The binder covers a surface of a YlxR domain-containing protein from Bacilli made up of a helix with several acidic side chains, a short strand and the adjoining loops. The binder is a 126-residue nanobody, numbered sequentially along its chain rather than by an antibody scheme. All structures and effects described here are model predictions that have not been checked by experiment.

Target sequence: MKKRKIPMRKSVVSGEMKPKKELVRITRSKEGEVALDPTGKLPGRGAYVDLDPAEVQKAWDKKILDRVLETKLSDEFYQELLDYVTHQKARKELFGDGK

Starting nanobody: QVQLVESGGGLVQPGGSLRLSCAASGSTSIFYRVGWYRQAPGKQRELVAHITSDGRTNYADSVKGRFTISRDNAKNTVYLQMNSLKPEDTAVYYCNEVELLSSSDSGYRLVAKGSWGQGTQVTVSS

Co-folded model of the target and the binder:
Amino acid sequence: MKKRKIPMRKSVVSGEMKPKKELVRITRSKEGEVALDPTGKLPGRGAYVDLDPAEVQKAWDKKILDRVLETKLSDEFYQELLDYVTHQKARKELFGDGK
Amino acid sequence: QVQLVESGGGLVQPGGSLRLSCAASGSTSIFYRVGWYRQAPGKQRELVAHITSDGRTNYADSVKGRFTISRDNAKNTVYLQMNSLKPEDTAVYYCNEVELLSSSDSGYRLVAKGSWGQGTQVTVSS
């Protein structure tokens, strides 16, 4: 399959271009609230992070999302993102892609 | 469609116990964070407990020490064990998926994501 037919986005952590399905979008709304955006459909400024717990931990340690989204994110949010990505990786191992 | 369905309510005396269940129907889906809410007549719906898929729990002050939230990921079910029930616990209890929203001041708030089910009535009366 040719990669140019698959939507690609750059990870703000690794700097690599990856298929959107290997990333999770984090979206800051116009009102300034930041949420996980698994479908990628929320309006606002977005950043993509790898579905990889090690990359999320790196983002937390360096506050990468705070810089990219130009707002402070709580430790509770970073913990939630880490847990989400860990859960999604485990689910992918059990049920595969396309669910 | 995946829905969260509440059950286990009933009539109990003060000091009694009930165990509520919140099951995801027809799915292998595992919700990351699930919360129990309650709504008494004429009052706003309030979050009383929530749990993450990795088991981290949180409780409203009004139920701390009396209610225990737990989950069985193999059954895709979340439970609320309610002990030492009081008349003020009388309400319809609902479960829902809960989302954490981070604000610019490093704060956060929790919001329900899904549609509300019918709930399960808990009545504590002598």

Each variant is built on the baseline, the best design so far, and compared with it.

The first mutation is S102F, in CDR3. Ser102 pairs backbone to backbone with the target's Val34, hydrogen-bonds to the backbone of Ser74 and rests against Phe77. Swapped into the baseline, the change severely impairs predicted binding. No reliable pose emerges, and the likely reason is that a ring cannot fit the niche serine occupies.

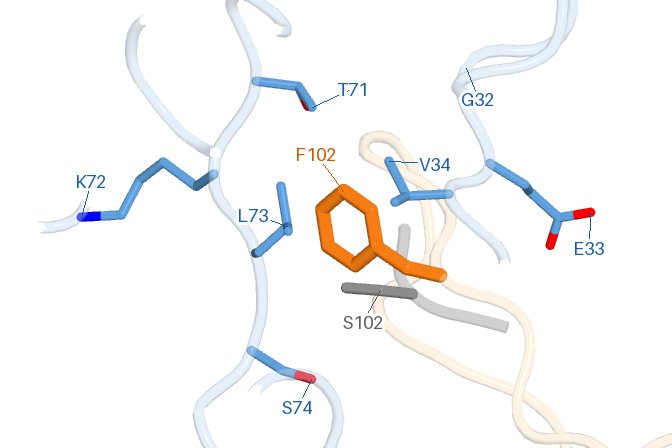
S102F overlaid on the baseline pose, with the old side chain gray, the new one orange and target residues, including Val34 and Ser74, blue. These views use one predicted model apiece and draw its polar contacts as dashes; the description keeps to bonds found in a majority of the models.

R109P replaces a CDR3 arginine that forms a salt bridge with the target's Glu33. Swap it in and the nanobody ends up a much weaker predicted binder, with no dependable placement. Proline removes the charge and restricts the backbone, and either could be responsible.

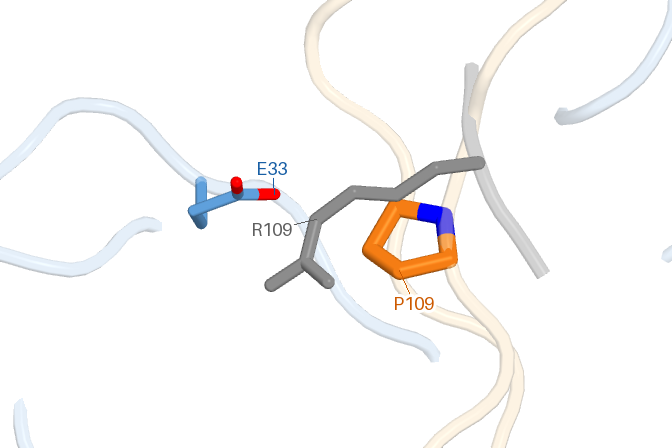
R109P beside the target's Glu33.

L101I+S103I alters CDR3 where Leu101 lies against the target's Glu33 and Ala35 and Ser103 grazes its Lys72. Introduced into the baseline, the pair produces no net change in predicted binding and is not kept. Both isoleucines pack on Glu33, so contact gained at position 103 may offset the lost contact with Ala35.

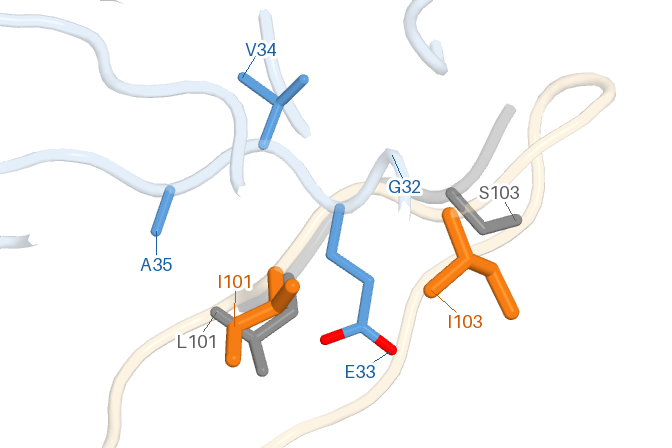
L101I+S103I along the target strand from Gly32 to Ala35.

R33L+R56P replaces Arg33 in CDR1 and Arg56 in CDR2, which form salt bridges with the target's Glu80 and Asp83, respectively. The double change sharply impairs modelled binding. The pose becomes uncertain, plausibly because the acidic helix loses its countercharges, although the proline may also distort CDR2.

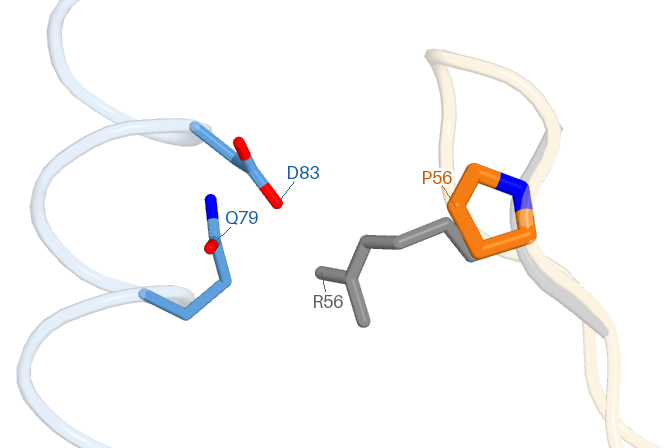
R56P overlaid on the baseline pose, near the target's Gln79 and Asp83.

L100Y changes a CDR3 leucine that nestles against Glu76, Phe77 and Glu80 of the target helix. With tyrosine there, the nanobody is expected to be a weaker binder. Its new contacts cannot be assigned with confidence, but the longer, flatter side chain may fit this patch less well.

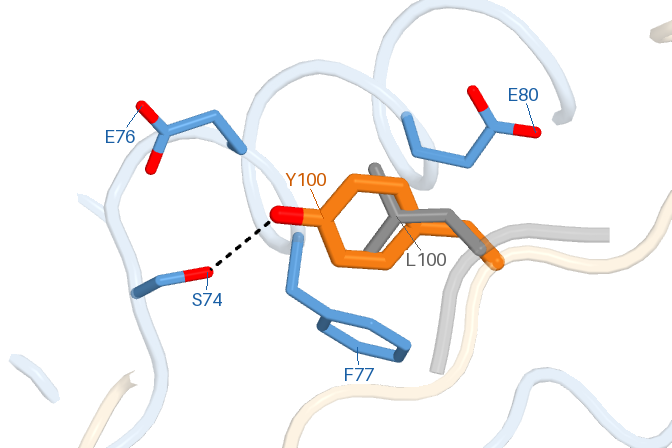
L100Y with the target's Glu76, Phe77 and Glu80.

S102R returns to the binder serine lodged among the target's Val34, Ser74 and Phe77. Introduced into the baseline, it produces a large loss in predicted binding and leaves the complex poorly defined. Arginine and phenylalanine differ in chemistry but share bulk, which suggests that this site needs a small residue, perhaps serine's hydroxyl in particular.

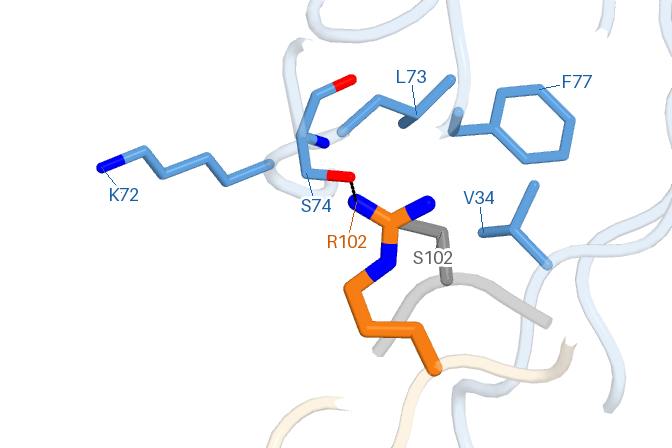
S102R among the target's Val34, Ser74 and Phe77.

R56A trims to a methyl group the CDR2 side chain that pairs with the target's Asp83. Swapped into the baseline, it impairs computed binding, and no trustworthy pose results. Because this mutation stands alone, it suggests that Arg56 contributes in its own right, probably through the salt bridge.

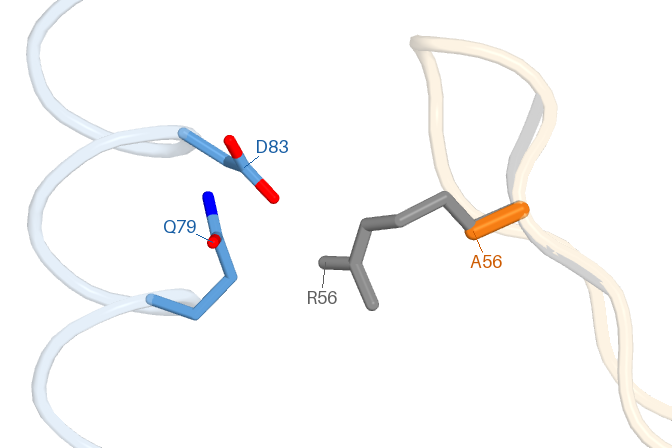
R56A superimposed on the baseline pose, with the target's Gln79 and Asp83.

Y32F+R33Y changes neighbours in CDR1. Tyr32 lies against the target's Glu80 and Asp83 and hydrogen-bonds to the latter, while Arg33 pairs with Glu80. Swap in both and the nanobody ends up a far weaker predicted binder. Its placement is unclear, and the cost of losing the hydroxyl cannot be separated from that of losing the charge.

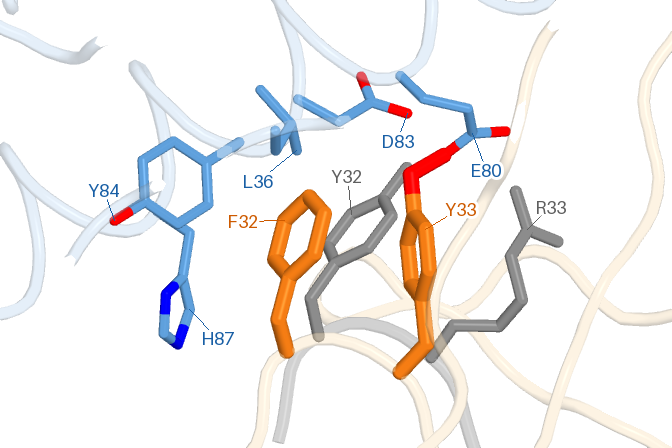
Y32F+R33Y facing the target's Glu80, Asp83 and Tyr84.

R56L puts leucine in place of the binder arginine that reaches the target's Asp83. It produces a loss in modelled binding, with no settled pose. Leucine offers more nonpolar surface than alanine yet also falls short, so arginine's charge and reach seem to be what matter.

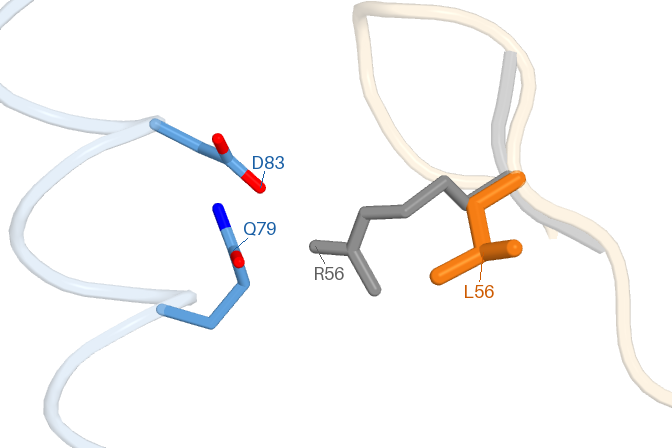
R56L laid onto the baseline pose beside the target's Gln79 and Asp83.

L100Q places a polar amide where the binder's leucine meets the target's Glu76, Phe77 and Glu80. The change greatly impairs predicted binding. No contacts can be read reliably, but glutamine is close to leucine in size, which points to a need for nonpolar packing here.

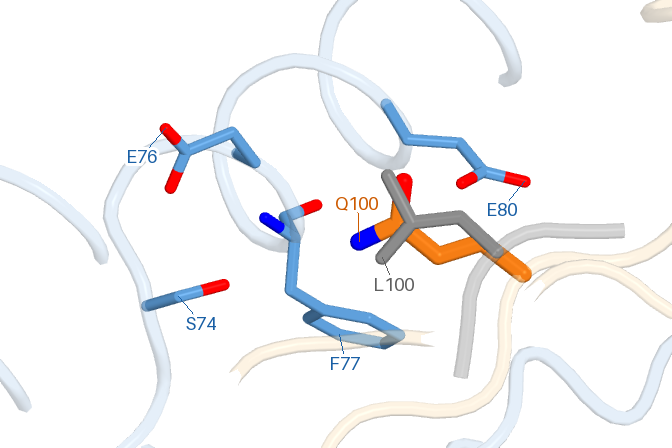
L100Q with the target's Ser74, Glu76, Phe77 and Glu80.

Y32L+E99L replaces the CDR1 tyrosine lying on the target's Glu80 and Asp83, together with a CDR3 glutamate that only brushes its Ala35 and Leu36. Swap in the pair and the nanobody ends up a much stronger predicted binder, making this the new baseline.

Leu32 packs against the target's Leu36, Pro38 and Tyr84, and Leu99 against Ala35. Elsewhere, the binder's Arg33 and Arg56 gain salt bridges to Glu76 and its Ser102 packs on Val34, while its Ile30 and Leu101 lose their packing on His87 and Ala35, respectively. The leucines probably suit this nonpolar patch, and removing a negative charge near an acidic surface may help, but neither mutation can be credited alone.

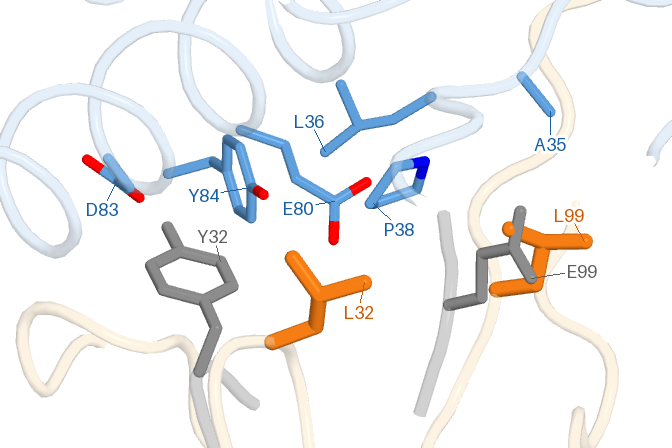
Y32L+E99L with the target's Ala35, Leu36, Pro38 and Tyr84.

S53F+R109P changes a CDR2 serine in light contact with the target's Asp83 and Tyr84, along with the arginine paired with its Glu33. Introduced into the new baseline, the pair produces a large predicted loss and no credible pose. R109P was already very costly alone, so little can be concluded about phenylalanine at position 53.

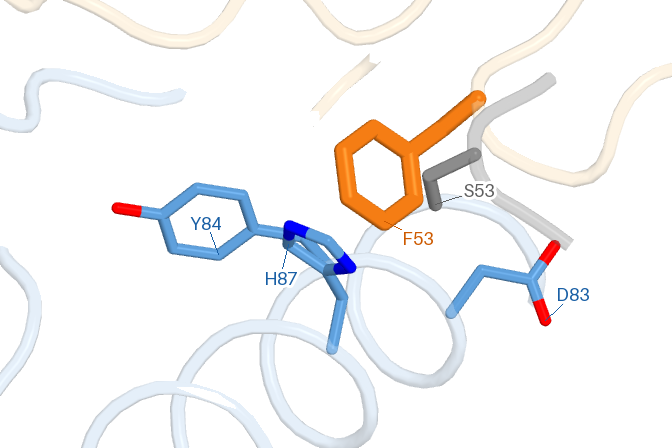
S53F near the target's Asp83, Tyr84 and His87.

In I30N+S104P, the outgoing CDR1 isoleucine skims the target's His87, and the CDR3 serine skims its Thr71 and Lys72. The change leaves predicted binding essentially unaltered, and the baseline stays. Asn30 now meets the target's Pro38 and Pro104 its Gly32, but the binder's Arg33 and Arg56 lose their bridges to Glu76. These gains and losses may cancel.

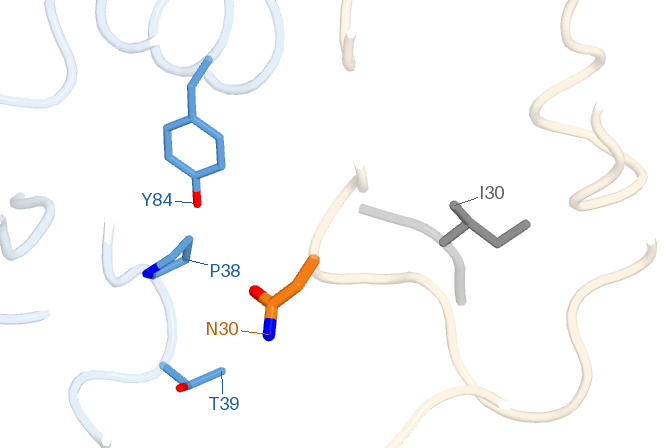
I30N near the target's Pro38, Thr39 and Tyr84, with the baseline binder laid onto the variant's pose.

K113Y replaces a CDR3 lysine that has no consistent contact with the target. With tyrosine swapped in, the nanobody is predicted to bind more strongly, and the mutation is carried forward. Tyr113 only grazes the target's Thr39, so the contacts do not explain the gain.

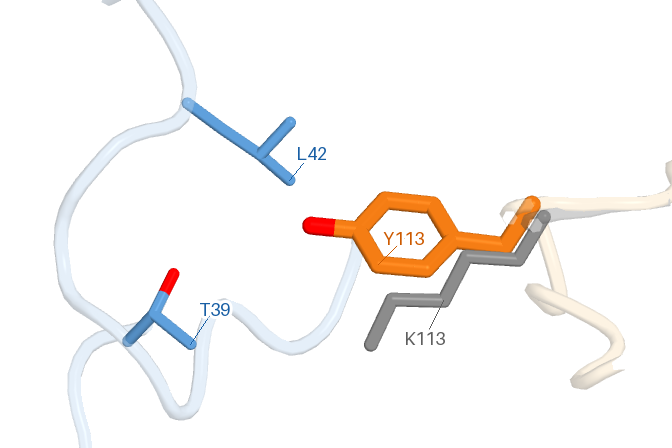
K113Y with the target's Thr39 and Leu42.

T52S removes a methyl group from a CDR2 threonine that just reaches the target's Glu80 and Asp83. It produces a gain in computed binding and joins the baseline. Ser52 packs against Asp83 and hydrogen-bonds to it, and the binder's Arg33 adds packing on Glu80. In exchange, the binder's Ser53 loses hydrogen bonds to the backbone of Asp83 and Tyr84, and its Leu99 no longer packs on Ala35. The smaller side chain probably lets the hydroxyl approach the aspartate more closely.

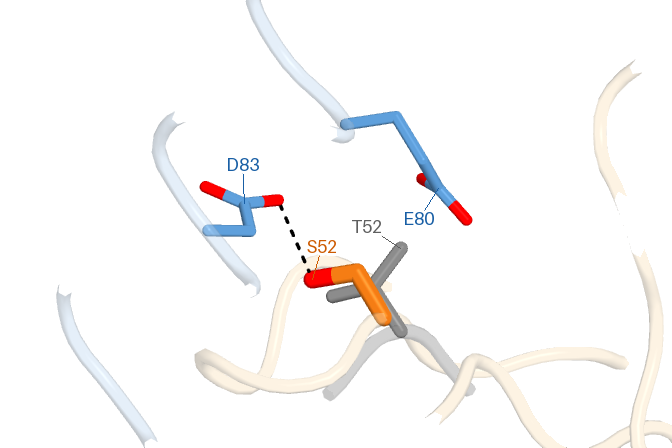
T52S beside the target's Glu80 and Asp83.

L100V+R109K shortens both the leucine on the target's Glu76, Phe77 and Glu80 and the arginine paired with its Glu33. Swapped into the baseline, the pair impairs predicted binding. Lys109 keeps the salt bridge, but Val100 packs only on Glu80, and the binder's Ser53 and Leu101 lose packing on Asp83 and Glu33, respectively. Valine's shorter reach is a plausible cause, though lysine may contribute.

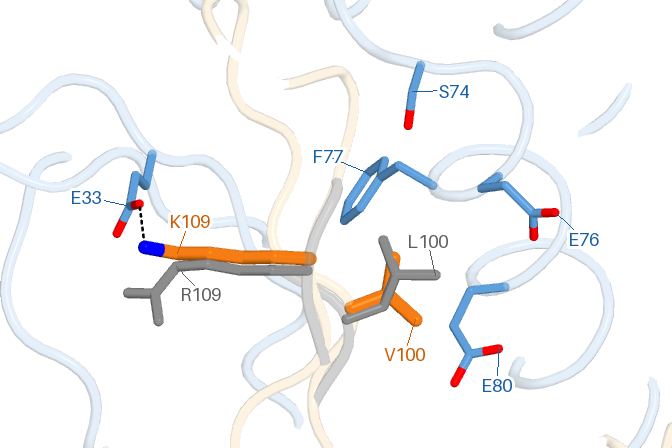
L100V+R109K with the target's Glu33, Glu76, Phe77 and Glu80.

L99S changes a CDR3 leucine that, in this baseline, only lightly touches the target's Leu36. Swap it in and the nanobody ends up a much weaker binder in the model. Ser99 packs on Leu36 and hydrogen-bonds to its backbone, but the pose shifts. The binder's Arg56 gains a bridge to Glu76, and its Ser102 gains packing and a hydrogen bond with Val34. In CDR1, however, Ser29 loses its hydrogen bond to the target's Arg91, and Phe31 comes away from Gln88 and Arg91. Leucine may therefore help set the orientation of the whole nanobody.

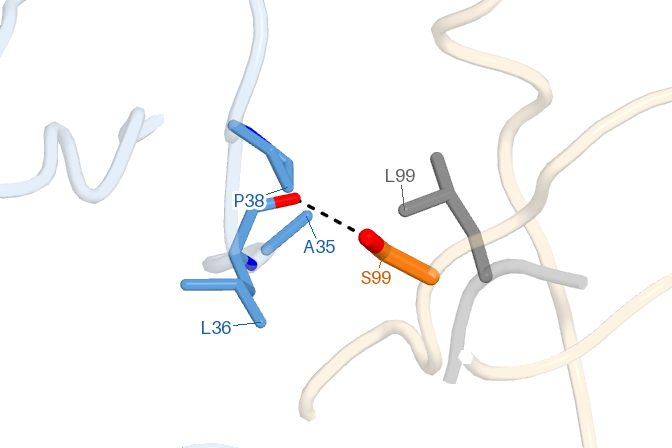
L99S near the target's Ala35, Leu36 and Pro38.

The best design overall carries Y32L+T52S+E99L+K113Y and is predicted, with a confidently modelled interface, to bind far better than the starting nanobody.

Final sequence: QVQLVESGGGLVQPGGSLRLSCAASGSTSIFLRVGWYRQAPGKQRELVAHISSDGRTNYADSVKGRFTISRDNAKNTVYLQMNSLKPEDTAVYYCNEVLLLSSSDSGYRLVAYGSWGQGTQVTVSS

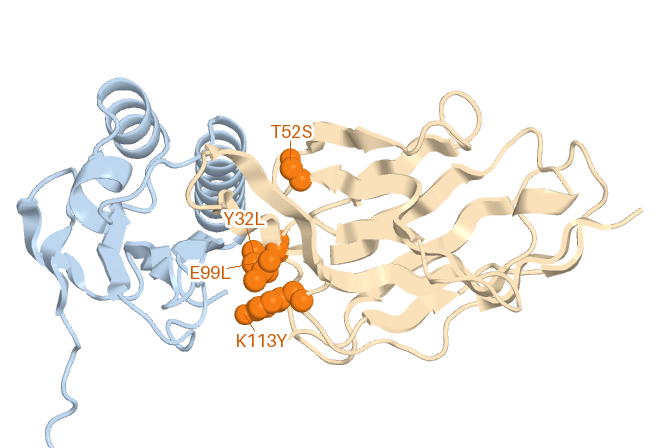
The whole final complex, with the target pale blue, the binder pale orange and side chains that differ from the start shown as orange spheres.

The predictions favor a binder that meets this target's acidic residues with positive charge: Arg33 against Glu80, Arg56 against Asp83 and Arg109 against Glu33, with the cleanest evidence for Arg56. They favor leucine at binder position 100, against the target's Phe77, and the leucine pair at 32 and 99, near its Leu36, Pro38 and Tyr84. Serine suits the apparently tight sites, at 102 beside the target's Val34 and Ser74 and at 52 beside its Asp83. Tyrosine is preferred at 113 for reasons that remain unclear.

The changes to avoid are bulk at binder position 102, an aromatic or polar side chain at 100, serine at 99, proline at 109 and loss of the arginines facing the helix. New local contacts appear to be a poor trade if they draw CDR1 away from the target's Gln88 and Arg91.